The surface that the binder covered on its target, a NifU-like protein from Planctomycetaceae, ran from the N-terminal tail over a helix and the loop after it, then across to a strand and the start of another helix. Every structure and outcome here came from computational prediction, so real binding may differ.

Target sequence: MGRFSDVLMDHFTYPRNSGALEAPDRVGLAGSPGQGPFMSLHLRLEGRTVAAARFQTYGCGASIAAGSMLTEMVVGRTVDECRALTAERLSEALEGFPPDKLHCPVLAVAALHRALEGDA

Starting minibinder, 65 residues: GSYEELMEEFREIARENGFDIDYEEDGMDLEDAWVRAVNKFPDDPEVMKKLAEIMKKYLKEYFYQ

Predicted starting complex, target first:
């Protein structure tokens, strides 16, 4: 019996938007480097809309799927829509995470919300 | 193949593409290697496709069971 859904497996093995932007308008960092999973999220904005997103993550492979799906969900969305995104919605988009990986969607959404802090 | 064979295949492909994981800390597992490869080769679909095939075998054998 597999612990990853087919959607989560796809985003784990074929991640979208991994990497960094050269000149991001926003950077969000979540987690504890060296003490567990860590995620970096770069955003480029056009007005109040997310035009591009890239992520990097360390310490937990399942966070790759979380970052991959998150970046696909936010491109083309407004800052307000992105601030409303929850770990539950991200997890549902990936058809659930294994019980020992429930921190992964939380980490990704935390990185997103931190990238959007201080935006007027 | 065995876990050791998957790890060796992964290391060989990474090394051939300028990423030498043989000198990393003892105890690096295949998931750690994958995380590093995703960060190293985000814009190299040829390398990432090869490594992804190894990861699919790993996940089916050791993570899905």
């Amino acid at each position: 019996m597999g612990r990853f859904s087919d959607v989560l497996m796809d985003h784990f093995t074929y991640p979208r938007n991994s990497g960094a932007l050269e000149a991001p308008d926003r950077v969000g960092l979540a987690g504890s480097p060296g003490q567990g999973p860590f995620m970096s999220l770069h955003l480029r904005l056009e007005g109040r809309t997310v035009a591009a997103a890239r992520f990097q993550t360390y310490g937990c492979g399942a966070s790759i799927a979380a970052g991959s799906m998150l970046t696909e969900m936010v491109v083309g969305r407004t800052v307000d829509e992105c601030r409303a995104l929850t770990a539950e919605r991200l997890s549902e988009a990936l058809e659930g995470f294994p019980p020992d990986k429930l921190h992964c969607p939380v980490l990704a959404v935390a990185a997103l919300h931190r990238a959007l802090e201080g935006d007027a | 193949g065995s876990y050791e064979e998957l790890m060796e295949e992964f290391r060989e492909i990474a090394r051939e593409n300028g990423f030498d994981i043989d000198y990393e800390e003892d105890g690096m597992d295949l998931e750690d290697a994958w995380v590093r490869a995703v960060n190293k080769f985000p814009d190299d679909p040829e390398v990432m496709k090869k490594l992804a095939e190894i990861m699919k075998k790993y996940l089916k054998e050791y993570f899905y069971q």

The binder docked mainly through its second and third helices. Each candidate made one swap in the best design so far, the reference, and only swaps that improved on it were carried forward.

We began with N39Q, in the binder's second helix, where asparagine hydrogen-bonded to the backbone of target T57 and lay against Y58. The candidate was expected to be a weaker binder. Glutamine kept both contacts and added a hydrogen bond to target Q56, so the contacts alone did not explain the result. Perhaps the longer side chain fitted less comfortably.

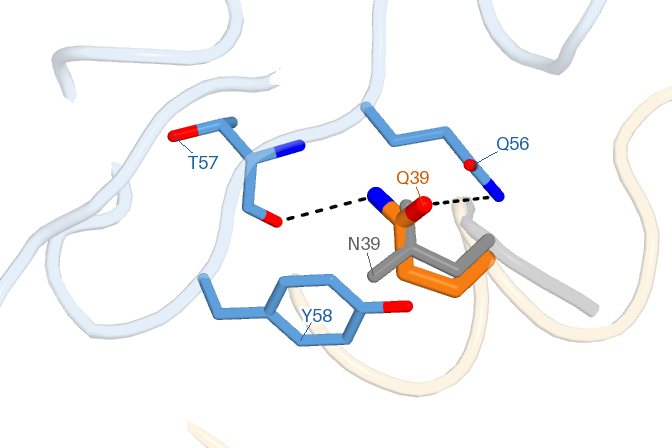
N39Q beside target Q56, T57 and Y58, with the old side chain gray, the new one orange and target residues blue. Here and below, any dashes link polar atoms that lie close in one sampled model; the text follows the consensus of the predictions, so the two can differ.

K60W replaced a lysine in the third helix that had no lasting contact with the target. Predicted binding stayed about the same. Tryptophan found no steady partner either, which probably left its large ring with little to contribute.

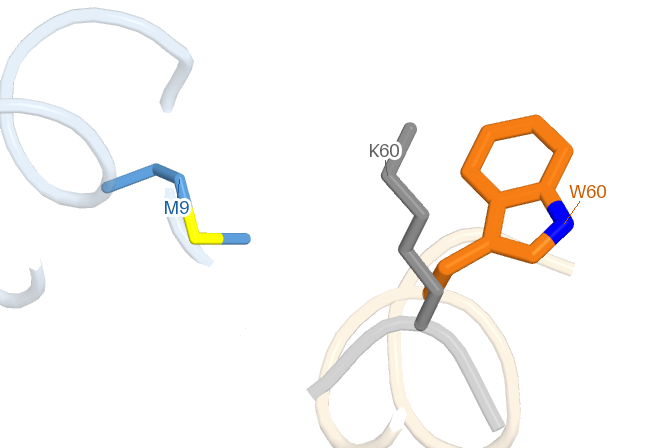
K60W near target M9.

In the same helix, E53L exchanged a glutamate that hydrogen-bonded to target Y14. This candidate was expected to bind about as well as the reference. Leucine lost the bond and formed nothing in its place, suggesting that the bond was worth little.

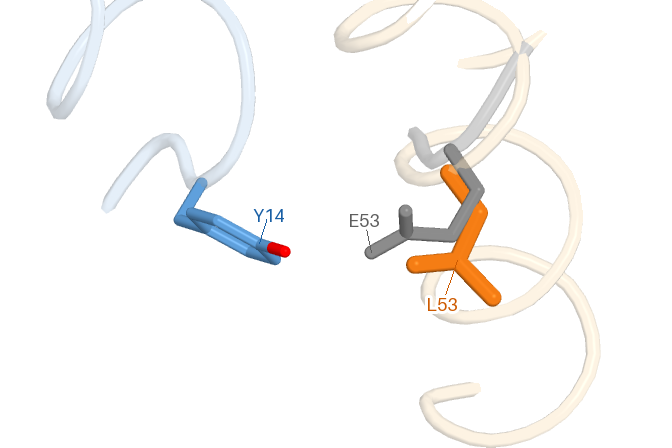
E53L near target Y14.

Next door, A52V changed an alanine resting against target T13 and Y14. A weaker binder was expected. Valine touched the same pair, but binder E53 lost its bond to target Y14, and binder K56 came away from target T13. The branched side chain may have crowded a close approach.

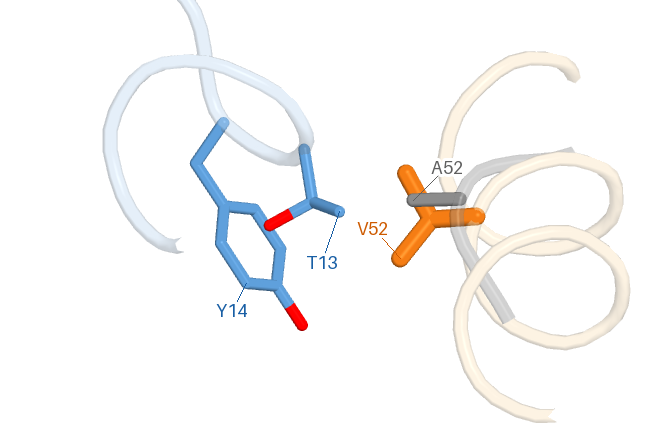
A52V with target T13 and Y14.

V38L altered a second-helix valine nestled against target P15 and I64. The result was expected to be a much weaker binder. Leucine reached both residues and was just as nonpolar, so the likely trouble was its length and shape in a space that suited valine.

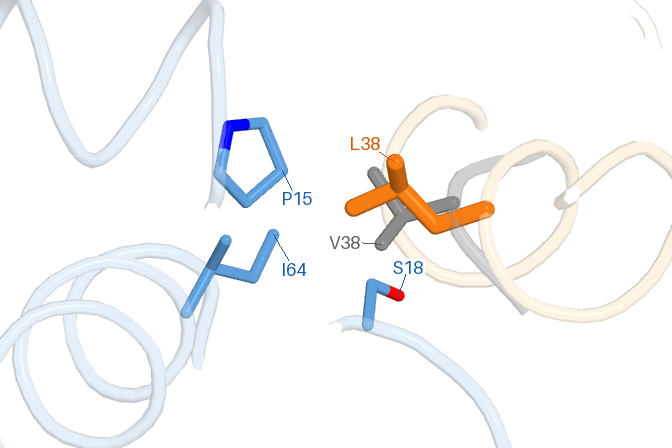
V38L among target P15, S18 and I64.

A52M returned to the alanine beside target T13 and Y14. The prediction was for a weaker binder than the reference. Methionine kept those neighbors, while binder E53 and K56 both lost hold of target Y14. Even a flexible, unbranched side chain seemed to take up too much room.

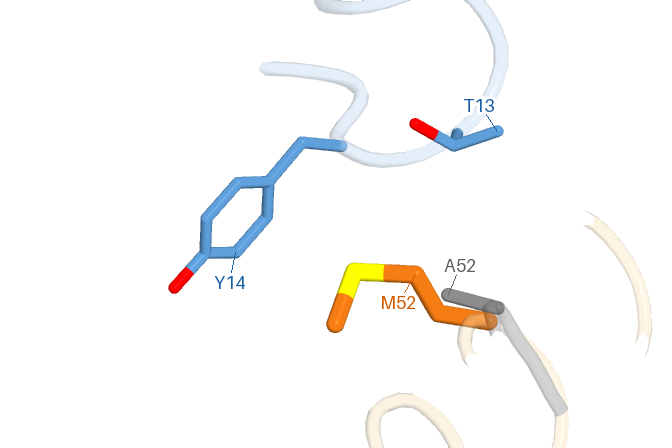
A52M with target T13 and Y14.

N39F put an aromatic ring in place of the asparagine that met the target's T57 backbone and Y58. This was expected to be a far weaker binder. No reliable bound arrangement emerged, so there were no new contacts to read. Phenylalanine's side chain could not supply the hydrogen bond and, like glutamine, was plausibly too large.

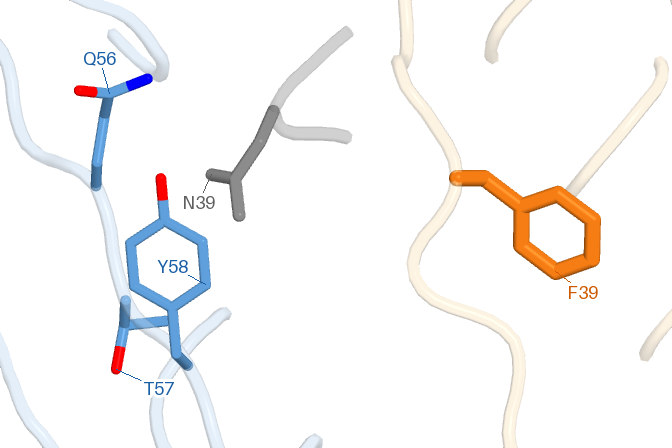
N39F laid onto the earlier design's pose, with target Q56, T57 and Y58.

V35F changed a second-helix valine that only grazed the target's T57 to G61 stretch and I64. The candidate came out as a weaker predicted binder. Its ring settled against all of those residues, but binder E31 lost its contact and hydrogen bond with target G61. The added packing apparently displaced something more useful.

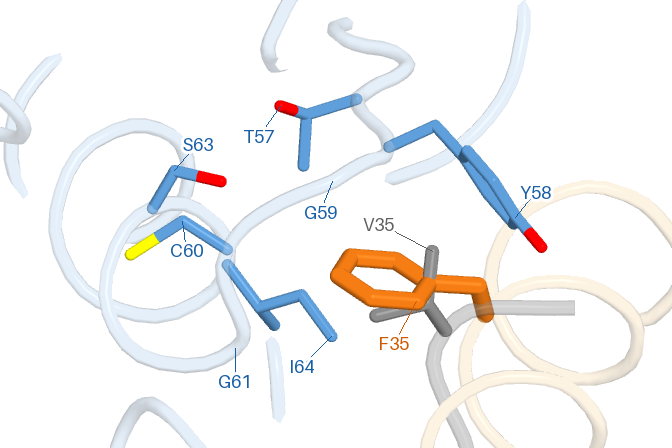
V35F beside target T57 through G61 and I64.

K60Q tried glutamine at the lysine that lacked a steady target partner. Neither a stronger nor a weaker binder was expected. Glutamine also stayed free of the target, so, as with tryptophan, there was probably little to gain or lose.

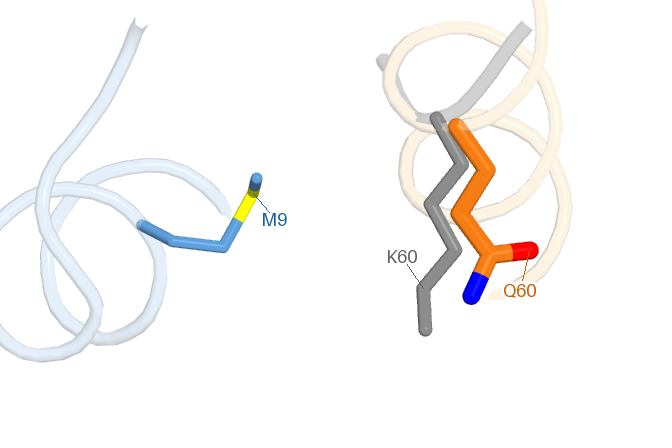
K60Q near target M9.

In the binder's C-terminal loop, Y64N replaced a tyrosine that lay against target F4 and M9 and hydrogen-bonded to the F4 backbone. This candidate was expected to be a stronger binder, and it became the reference. Asparagine touched target G2 and bonded to the backbone of target R3, a residue that binder F63 now also leaned on. A smaller polar side chain may have let the two chain ends settle together more easily.

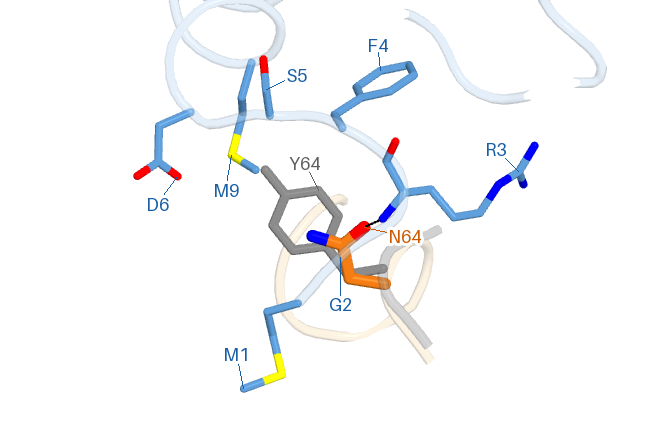
Y64N along the target's N-terminal region, including G2, R3, F4 and M9.

With Y64N carried forward, A52H changed the alanine that now rested on target Y14 alone. Against the new reference, it was expected to be a weaker binder. Histidine touched target T13 and Y14 and bonded to the T13 backbone, while binder E53 lost its bond to target Y14. Since E53L had shed that bond at no apparent cost, bulk was the likelier cause.

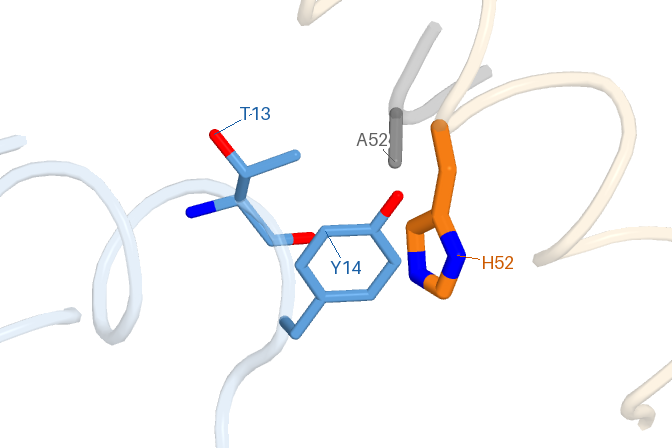
A52H with target T13 and Y14.

F63N swapped out a loop phenylalanine lying against target R3 and F4. Expected binding was essentially unchanged. Asparagine kept both neighbors and bonded to the target's F4 backbone, and binder Y62 reached that residue too, but binder N64 lost its contacts with target G2 and R3. The gains and losses may have canceled.

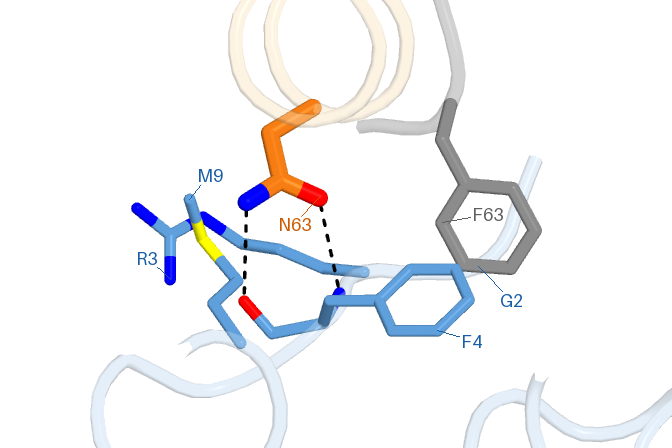
F63N with target G2, R3, F4 and M9, the old binder laid onto the new pose.

F63L offered leucine instead of the same ring beside target R3 and F4. The prediction put it roughly level with the reference. Leucine held only target F4, and binder L59 slipped off that residue. This end of the interface seemed to tolerate several arrangements.

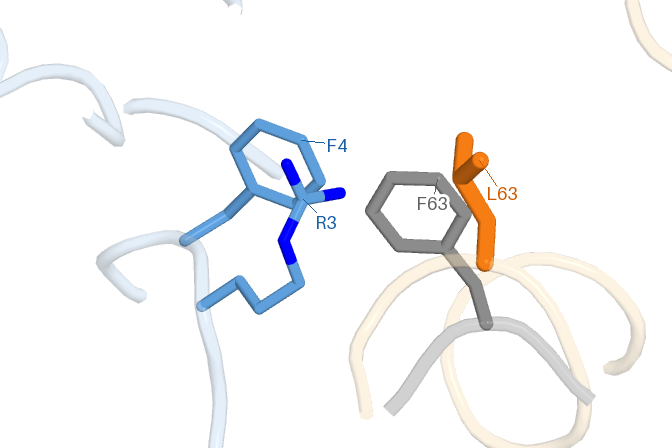
F63L with target R3 and F4.

Back in the second helix, E31L replaced the glutamate that touched target G61 and hydrogen-bonded to its backbone. The swap was expected to give a weaker binder. Leucine met target F12 instead, and binder N64 lost its contacts with target G2 and R3. Target G61 sat at the start of a helix, where exposed backbone amides generally welcome a negative charge, so leucine probably gave up a well-matched interaction.

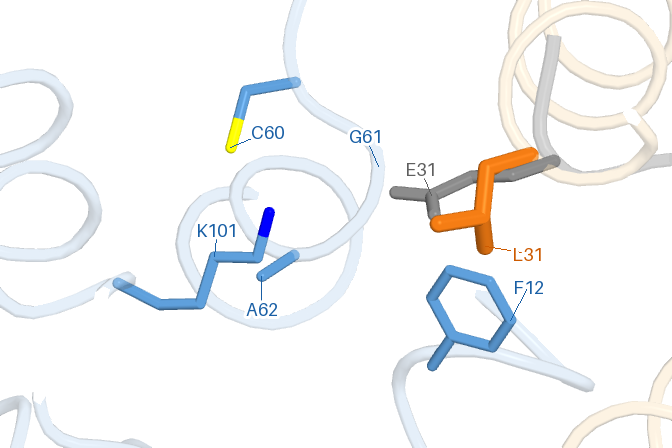
E31L near target F12, C60, G61, A62 and K101.

E31K reversed the charge of that glutamate facing target G61. Here a much weaker binder was expected. Lysine made no lasting contact, and binder V38, L59 and F63 lost touch with target I64, F4 and R3, respectively. Beyond forfeiting the hydrogen bond, a positive charge may have been repelled at the start of the target's helix.

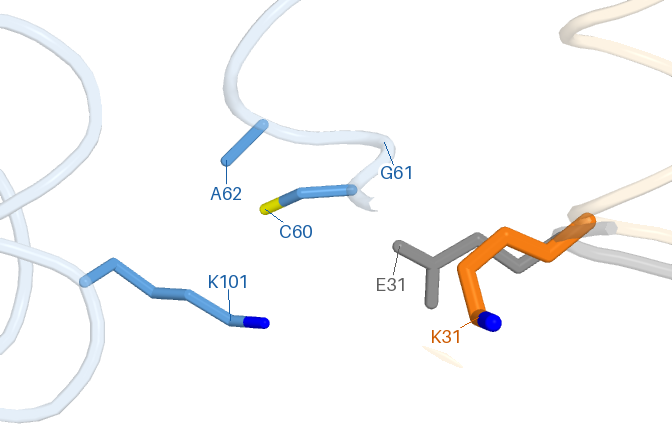
E31K near target C60, G61, A62 and K101.

V38A shortened the valine seated against target P15 and I64. It was expected to be a weaker binder than the reference. Alanine lost both contacts, although its backbone bonded to target S18. Taken with V38L, this suggested a space that alanine underfilled and leucine overfilled.

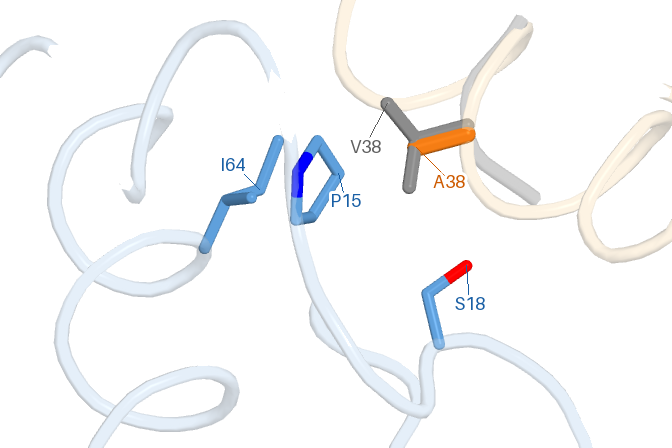
V38A among target P15, S18 and I64.

V35Y placed tyrosine where valine brushed the target's T57 to G61 stretch and I64. The expectation was a weaker binder. Tyrosine covered target Y58, G59, C60 and I64 and bonded to the G61 backbone, while binder E31 lost its own hold there. As with phenylalanine, the ring seemed to gain its place at the glutamate's expense.

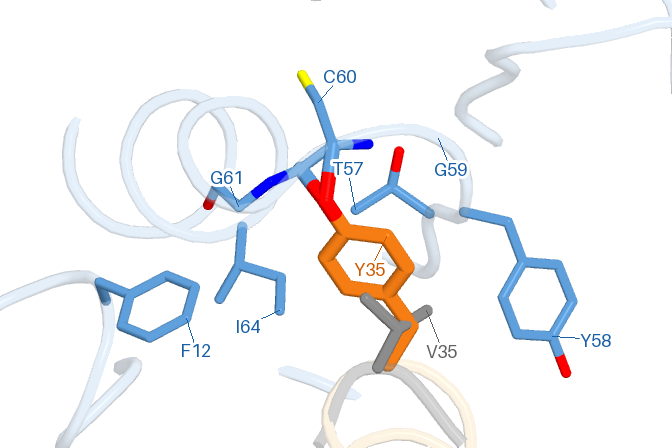
V35Y with target F12, T57 through G61, and I64.

A52G removed the methyl group that rested on target Y14. This candidate was expected to be a stronger binder and took over as the reference. Glycine only skimmed target T13, and binder K56 left target T13 and Y14, but binder W34 and M48 gained contact with target P15, and binder K60 with target M9. Removing bulk probably let the helices seat more closely, consistent with the results for valine, methionine and histidine.

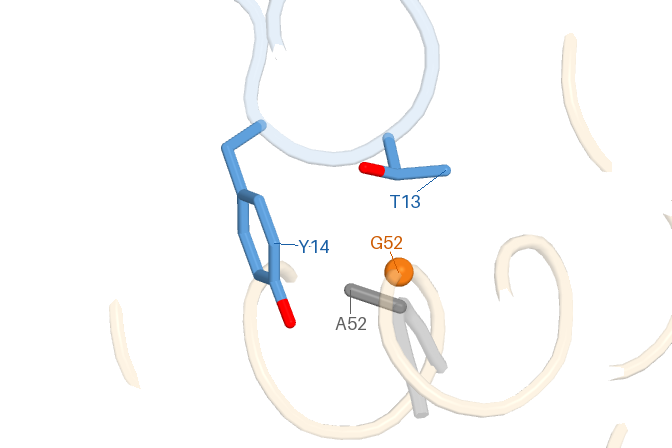
A52G with target T13 and Y14.

The best design overall was A52G+Y64N. It had a confidently predicted interface and was expected to be a much stronger binder than the starting design.

Final sequence: GSYEELMEEFREIARENGFDIDYEEDGMDLEDAWVRAVNKFPDDPEVMKKLGEIMKKYLKEYFNQ

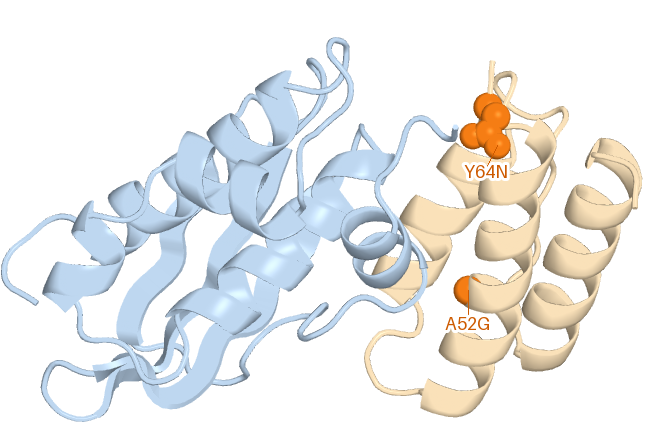
The final complex, with the target pale blue, the binder pale orange and the A52G+Y64N changes as orange spheres.

What the predictions favored against this target was a close fit from two binder helices. In the second, W34 lay across target F12, T13 and P15 and bonded to the F12 backbone. In the third, M55 and L59 added nonpolar contact with target F12, and L59 also reached target F4 and M9. Those three binder residues were never swapped, so their importance rested on the modeled structure alone.

Among the binder positions tested, the predictions favored glycine at 52, valine's size at 38 against target P15 and I64, a compact asparagine at 39 for the target's T57 backbone, and asparagine over tyrosine at 64 beside the target's tail. They also favored acidic glutamate at 31 near target G61, with a modest valine at 35 leaving it room. Positions 53, 60 and 63 tolerated the swaps tried. The things to avoid were added bulk at 35, 38, 39 or 52, trimming 38 to alanine, and a nonpolar or, especially, a positive side chain at 31. Extra contacts alone were a poor guide to predicted binding, and both swaps that were kept made a side chain smaller.